A minibinder against a Rhodobacterales response regulator

The target is a response regulator from Rhodobacterales, possibly a single domain of the full protein. Proteins of this family typically relay signals in bacterial two-component systems.

Target sequence: MKDRAVLCLDDEVLVAIDMADMLSENGFSDVSTAFTLRSAAELLERKEIGLAILDVNLGHGETSFEIARRVEEAGGTVVFASGYGAAQLPEEFRGNTILSKPIHERALTAALDRLE

The site spans helix, strand and loop. The target's V13, L14, I17 and F35 offer nonpolar surface, and its T33 offers a strand backbone for hydrogen bonding. Around them lie its acidic D18, D21, D30 and E62 and its basic R38, R46 and K47.

The 75-residue starting binder: SQEEIELRAYELGVRLLDAYAAGDLKEAYKVMKEFNAHMEKHYKVPFDKDDDPRNLEIAVQVAAIYVARYRKKHQ

Predicted starting complex, target first:
Amino acid sequence: MKDRAVLCLDDEVLVAIDMADMLSENGFSDVSTAFTLRSAAELLERKEIGLAILDVNLGHGETSFEIARRVEEAGGTVVFASGYGAAQLPEEFRGNTILSKPIHERALTAALDRLE
Amino acid sequence: SQEEIELRAYELGVRLLDAYAAGDLKEAYKVMKEFNAHMEKHYKVPFDKDDDPRNLEIAVQVAAIYVARYRKKHQ
Repeated sequence: MKDRAVLCLDDEVLVAIDMADMLSENGFSDVSTAFTLRSAAELLERKEIGLAILDVNLGHGETSFEIARRVEEAGGTVVFASGYGAAQLPEEFRGNTILSKPIHERALTAALDRLE
Repeated sequence: SQEEIELRAYELGVRLLDAYAAGDLKEAYKVMKEFNAHMEKHYKVPFDKDDDPRNLEIAVQVAAIYVARYRKKHQ
């Protein structure tokens, strides 16, 4: 499981890097960070992502939902991060795990344990 | 080696930050391309390759983080 490629997507650069570090420290061996929809989409063209930790709002009216669809369609698992309430998820993602930012290590590991 | 990878990220990051602070956008974009390639290859940070003006601002933020981390590690 922790050999799966992971994508951390957040337009807040430090948040994305901190999340990737947290995952690496918890044994994920292949963790990528992205800060925009376009770089995330480009990564998905080159790499199969098994787990994605996606901030819901990426600024400039953009959301991560299209990235989420692509990851799930390829058989991967999506966890959302949000600073503003879980009620913003489209119906297709109402069953997905959502974590409140700031995401602490205990919350991340508890969420990942439930997905197994 | 990992030490060489970290030193190169630091050196490119400092050059990028210096060019950016000086308002030397031609040099900043040149160094940004080298910095971004290094970070993508070794730190798995894919960057946009289009001409979006946000690309330089993102690279500067990444450089600031890795420069600060390098300095703290080598205090």

The binder meets this site mainly with its third helix and the loop leading into it. Every structure and every effect on binding here comes from a computer prediction, and none has been measured. Each variant is made from the running best, initially the starting design, and compared with it.

The first variant changes R to F at position 69, in the binder's third helix, and comes out far behind in the prediction. R69 forms salt bridges with the target's D18 and D21, whereas the variant cannot be placed reliably on the target. Phenylalanine has no charge to offer these carboxylates, which is a likely cause.

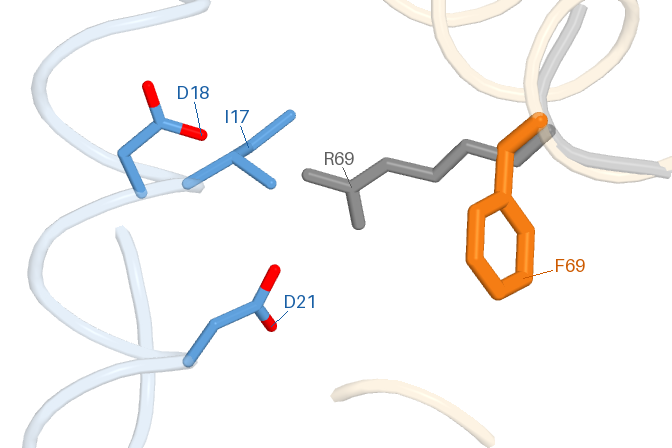
R to F at position 69, laid onto the earlier pose near the target's I17, D18 and D21, with the old side chain gray, the new one orange and target residues blue. These views use one predicted model apiece and draw its polar contacts as dashes; the discussion ignores those that don't recur across predictions.

With R to Y at position 69, the design also falls far behind, again without a dependable predicted pose. Tyrosine's hydroxyl can donate a hydrogen bond, but that appears a poor substitute for arginine's charge beside the target's aspartates.

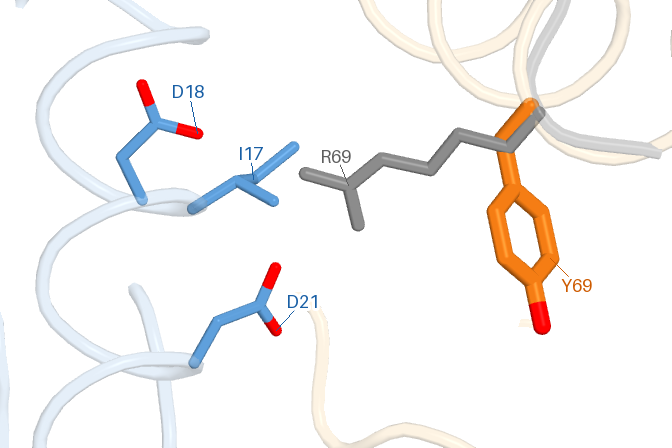
R to Y at position 69, overlaid on the earlier pose with the target's I17, D18 and D21.

K to E at position 44, in the binder's loop, comes out about level in the prediction. K44 pairs with the target's D30 and touches V31 and S32, but sits near the like-charged K47. Glutamate reverses this, pairing with K47 and sitting near D30, while the backbone hydrogen bond to T33 survives. One attraction and one repulsion seem simply to trade places. K44 stays.

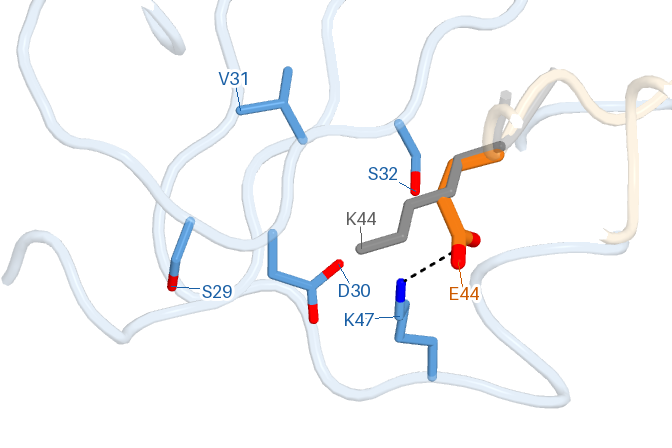
K to E at position 44, with the target's S29, D30, V31, S32 and K47.

Changing I to F at position 65 puts the design far behind in the prediction. On the third helix, I65 rests against the target's V13, L14 and I17, and with phenylalanine no reliable pose emerges. Both residues are hydrophobic, so the trouble may be the ring's size and shape.

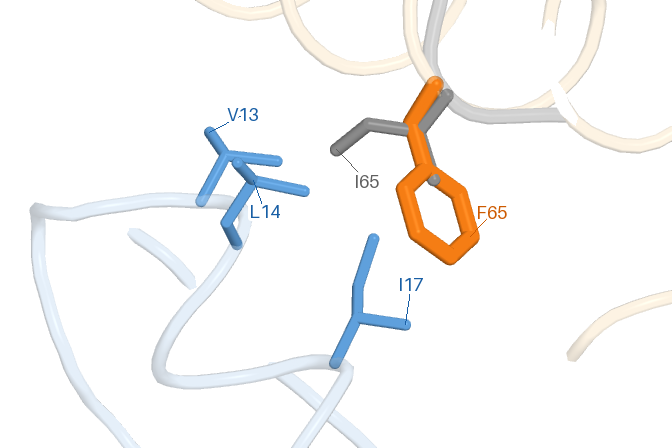
I to F at position 65, with the target's V13, L14 and I17.

V to F at position 45, in the loop, comes out far ahead in the prediction. Valine touches only the target's F35, while phenylalanine also reaches I17 and T33, probably filling space that valine leaves open. The binder's neighboring P46 gains contact with the target's A34 and a backbone hydrogen bond to S39, although the binder's I65 loses touch with V13 and I17. This variant becomes the running best, and F45 is carried forward.

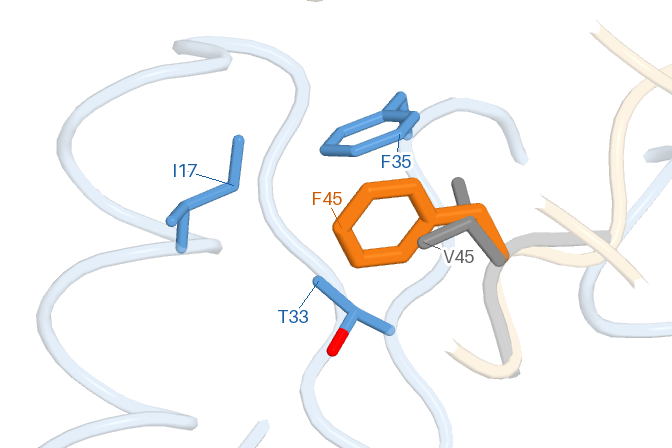
V to F at position 45, with the target's I17, T33 and F35.

The mutation E to Q at position 40, in the second helix, leaves the design far behind in the prediction. E40 forms a salt bridge with the target's R46, but the similarly sized, neutral glutamine finds no lasting partner. The binder's K44 and R54 also lose contact with the target's V31 and H60, respectively. Removing the charge may therefore unsettle more than one corner of this interface.

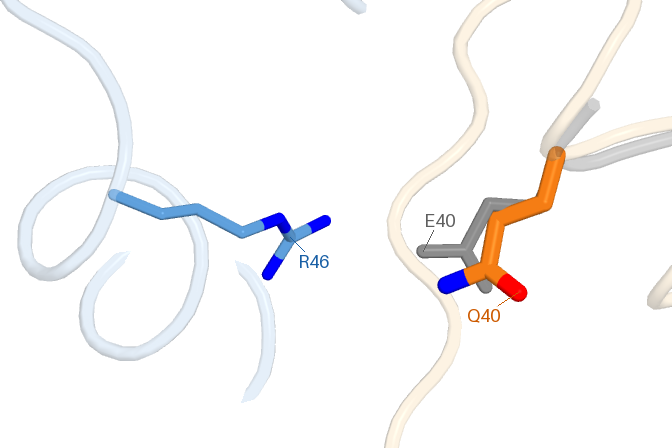
E to Q at position 40, with the target's R46.

For D to W at position 50, the prediction places the variant far behind. The loop's D50 makes a salt bridge with the target's R38, and the tryptophan variant has no trustworthy pose. Lost charge and added bulk are both plausible causes, and this mutation cannot separate them.

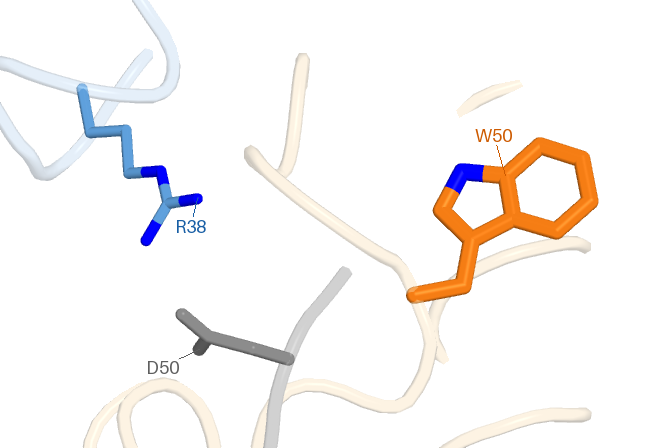
D to W at position 50, laid onto the earlier pose beside the target's R38.

F to L at position 47, also in the loop, comes out far behind in the prediction. The binder's F47 lies against the target's F35, and with leucine the complex becomes too uncertain to read. Leucine keeps the hydrophobic character, so the broad, flat ring may be what this spot needs.

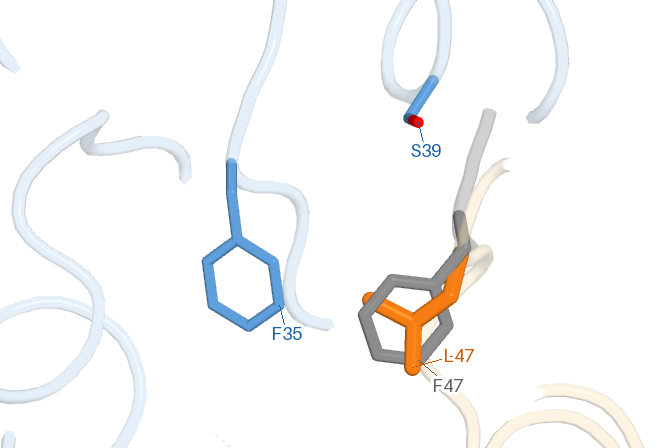
F to L at position 47, with the target's F35 and S39.

A variant with R to D at position 69 lands far behind in the prediction. In the running best, R69 pairs with the target's D21, and its replacement leaves no convincing pose. Aspartate would remove that attraction and put negative charge beside an acidic patch, where repulsion is expected.

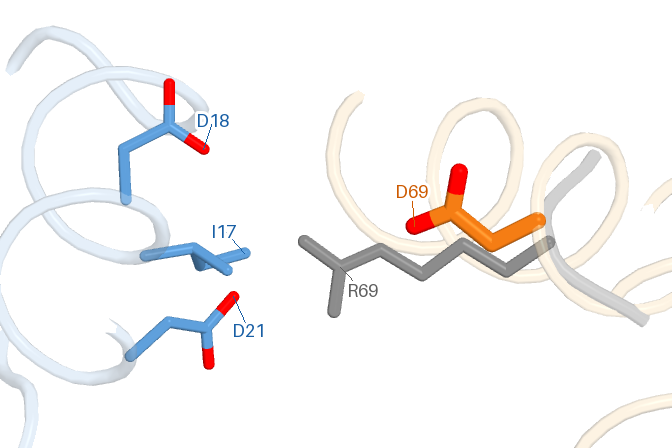
R to D at position 69, overlaid on the earlier pose with the target's I17, D18 and D21.

V to L at position 62, in the third helix, comes out far behind in the prediction. Valine contacts the target's F35, whereas leucine contacts V13 and I17 instead. The binder's K44 also loses the target's V31, and its P46 loses T33. The longer side chain may be nudging the loop off the strand, a reminder that new hydrophobic contacts can cost something elsewhere.

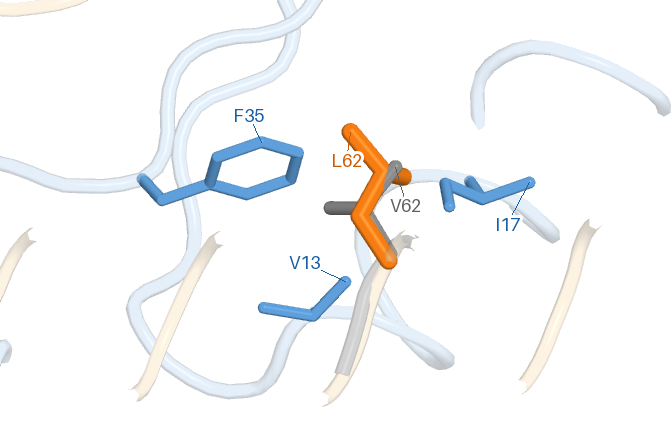
V to L at position 62, with the target's V13, I17 and F35.

With V to F at position 62, the prediction again puts the design far behind. Where valine fits against the target's F35, phenylalanine gives no reliable pose. Together with the leucine result, this suggests that there is little spare room here.

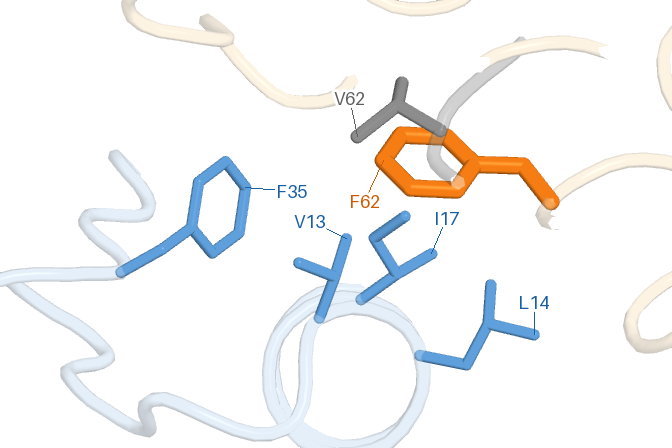
V to F at position 62, with the target's V13, L14, I17 and F35.

P to A at position 46, in the loop, moves the design far ahead in the prediction. Proline touches the target's T33, A34 and L43, and its backbone hydrogen-bonds to S39. Alanine keeps the A34 contact and the S39 bond, and adds a backbone-to-backbone hydrogen bond with T33. Unlike proline, it has an amide hydrogen to donate, which plausibly lets the loop pair better with the target's strand.

The binder's I58 also gains contact with the target's V13, and its V62 with I17. The salt bridge from the binder's E40 to the target's R46 disappears, so that pair is evidently dispensable in this arrangement. The new running best carries both F45 and A46.

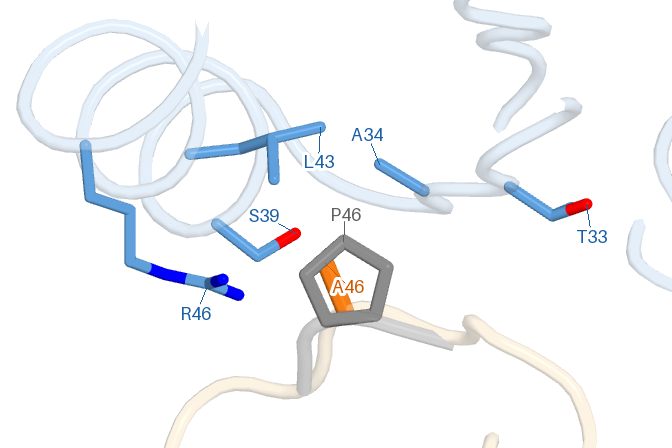
P to A at position 46, with the target's T33, A34, S39, L43 and R46.

R to K at position 54, in the third helix, comes out roughly even in the prediction. Arginine leans on the target's H60 and forms a salt bridge with E62, while lysine only grazes H60. These contacts seem to contribute little, although both residues supply a positive charge. R54 is retained.

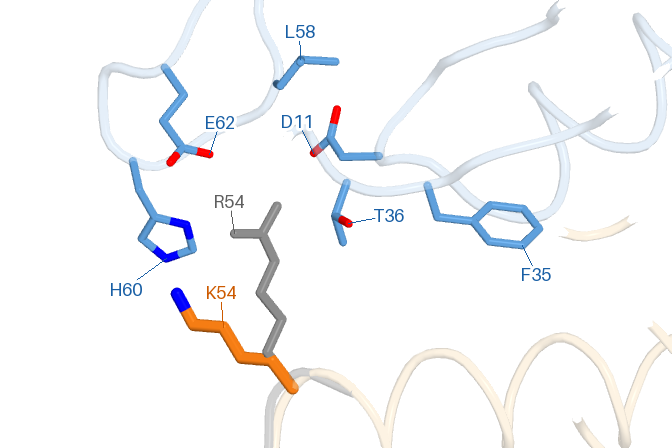
R to K at position 54, with the target's D11, F35, T36, L58, H60 and E62.

Replacing D with Y at position 48, in the loop, leaves the design about level in the prediction. Aspartate touches the target's R38 and hydrogen-bonds to T36 and the backbone of S39. Tyrosine gives up those bonds and lies against T36 and R38. Elsewhere, the binder's R54 reaches T36 and its R69 regains D18, while its I58 loses V13. The gains may offset the losses, and D48 stays.

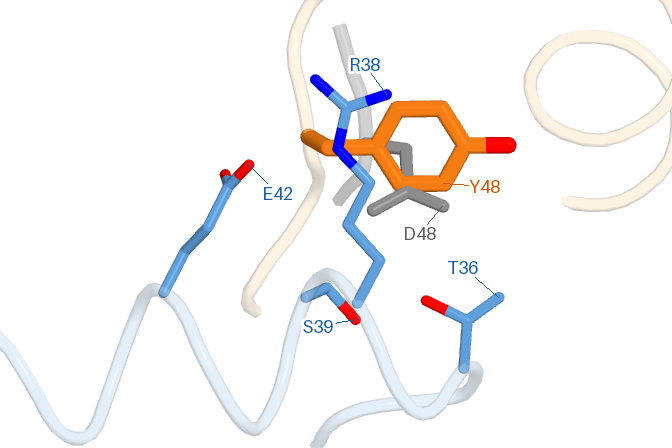
D to Y at position 48, with the target's T36, R38, S39 and E42.

F to L at position 45 comes out neither ahead nor behind in the prediction. Phenylalanine spans the target's I17, T33 and F35, while leucine keeps only T33. The binder's A46 loses its bond to S39 and its I58 loses V13, though its R69 picks up D18. The contacts do not readily explain the tie, but with A46 present a ring seems optional here. The running best keeps F45.

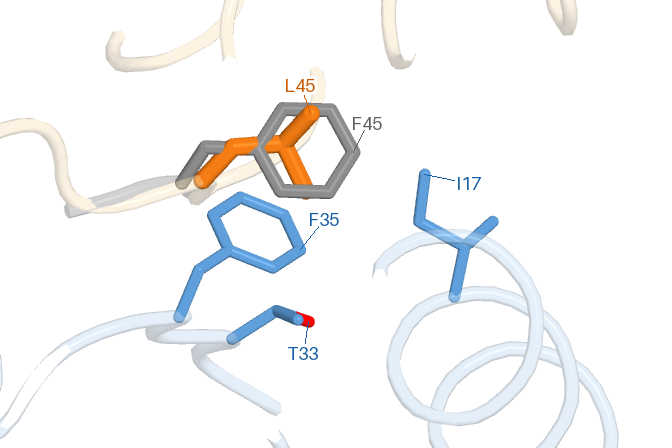
F to L at position 45, with the target's I17, T33 and F35.

I to G at position 58, in the third helix, drops the design far behind in the prediction. Isoleucine bridges the target's V13 and F35, whereas glycine hardly reaches V13, and the binder's R54 loses its salt bridge to E62. Glycine probably leaves a hydrophobic gap, and its flexibility may also weaken the helix.

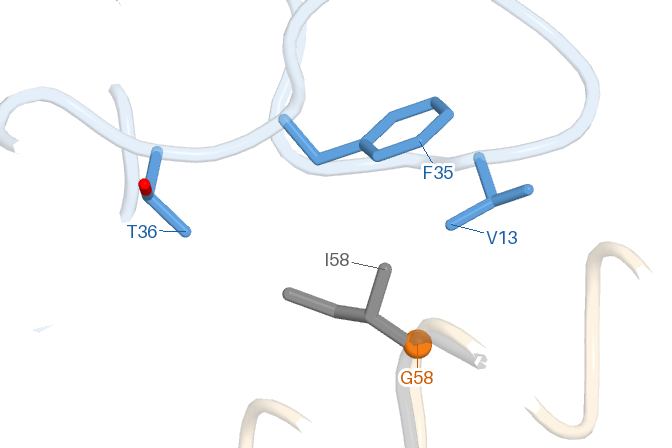
I to G at position 58, with the target's V13, F35 and T36.

The variant with Q to R at position 61, one helical turn along, comes out about even in the prediction. Both side chains touch the target's V13, presumably through their nonpolar stems, so the added charge seems to matter little. The binder's V62 gains V13 as its I58 loses it, and its R69 adds a salt bridge to D18. Q61 remains.

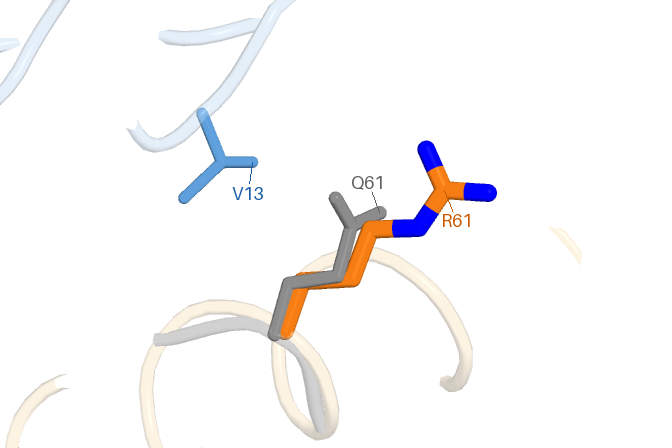
Q to R at position 61, with the target's V13.

R to W at position 69 comes out behind in the prediction. Arginine's salt bridge to the target's D21 is lost, tryptophan makes no persistent contact, and the binder's V62 loses the target's I17. The setback is milder than for the other replacements here, but those were made in earlier designs and are not directly comparable. All are consistent with a preference for positive charge.

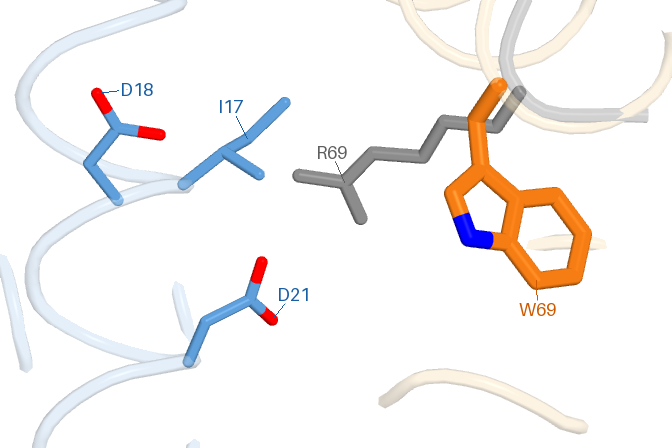
R to W at position 69, with the target's I17, D18 and D21.

The overall best design carries V to F at position 45 and P to A at position 46. It comes out far ahead of the starting design in the prediction, with a confidently modelled interface.

Final sequence: SQEEIELRAYELGVRLLDAYAAGDLKEAYKVMKEFNAHMEKHYKFAFDKDDDPRNLEIAVQVAAIYVARYRKKHQ

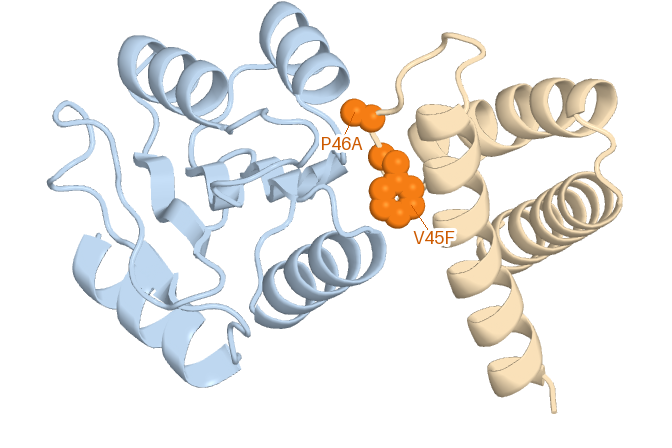
The final complex, with the target pale blue, the binder pale orange and the side chains that differ from the start as orange spheres.

Against this target, the predictions favor a well-fitted hydrophobic center over its V13, L14, I17 and F35. In the binder, that means phenylalanine or leucine at position 45, phenylalanine at 47, isoleucine at 58 and 65, and a compact valine at 62. They disfavor larger side chains at 62, a ring at 65, leucine at 47 and glycine at 58. In the loop, they favor alanine over proline at 46, probably because its backbone can join that of position 44 in hydrogen-bonding to the target's T33.

Around this center, the predictions favor the binder's R69 facing the target's D18 and D21, and its D50 facing R38. Aromatic replacements at either position, and an acid at 69, are best avoided. Glutamate is preferred to glutamine at position 40, though that was tested only before A46 displaced its salt bridge. Binder positions 44, 48, 54 and 61 each tolerate the one alternative tried, so they appear to offer more freedom.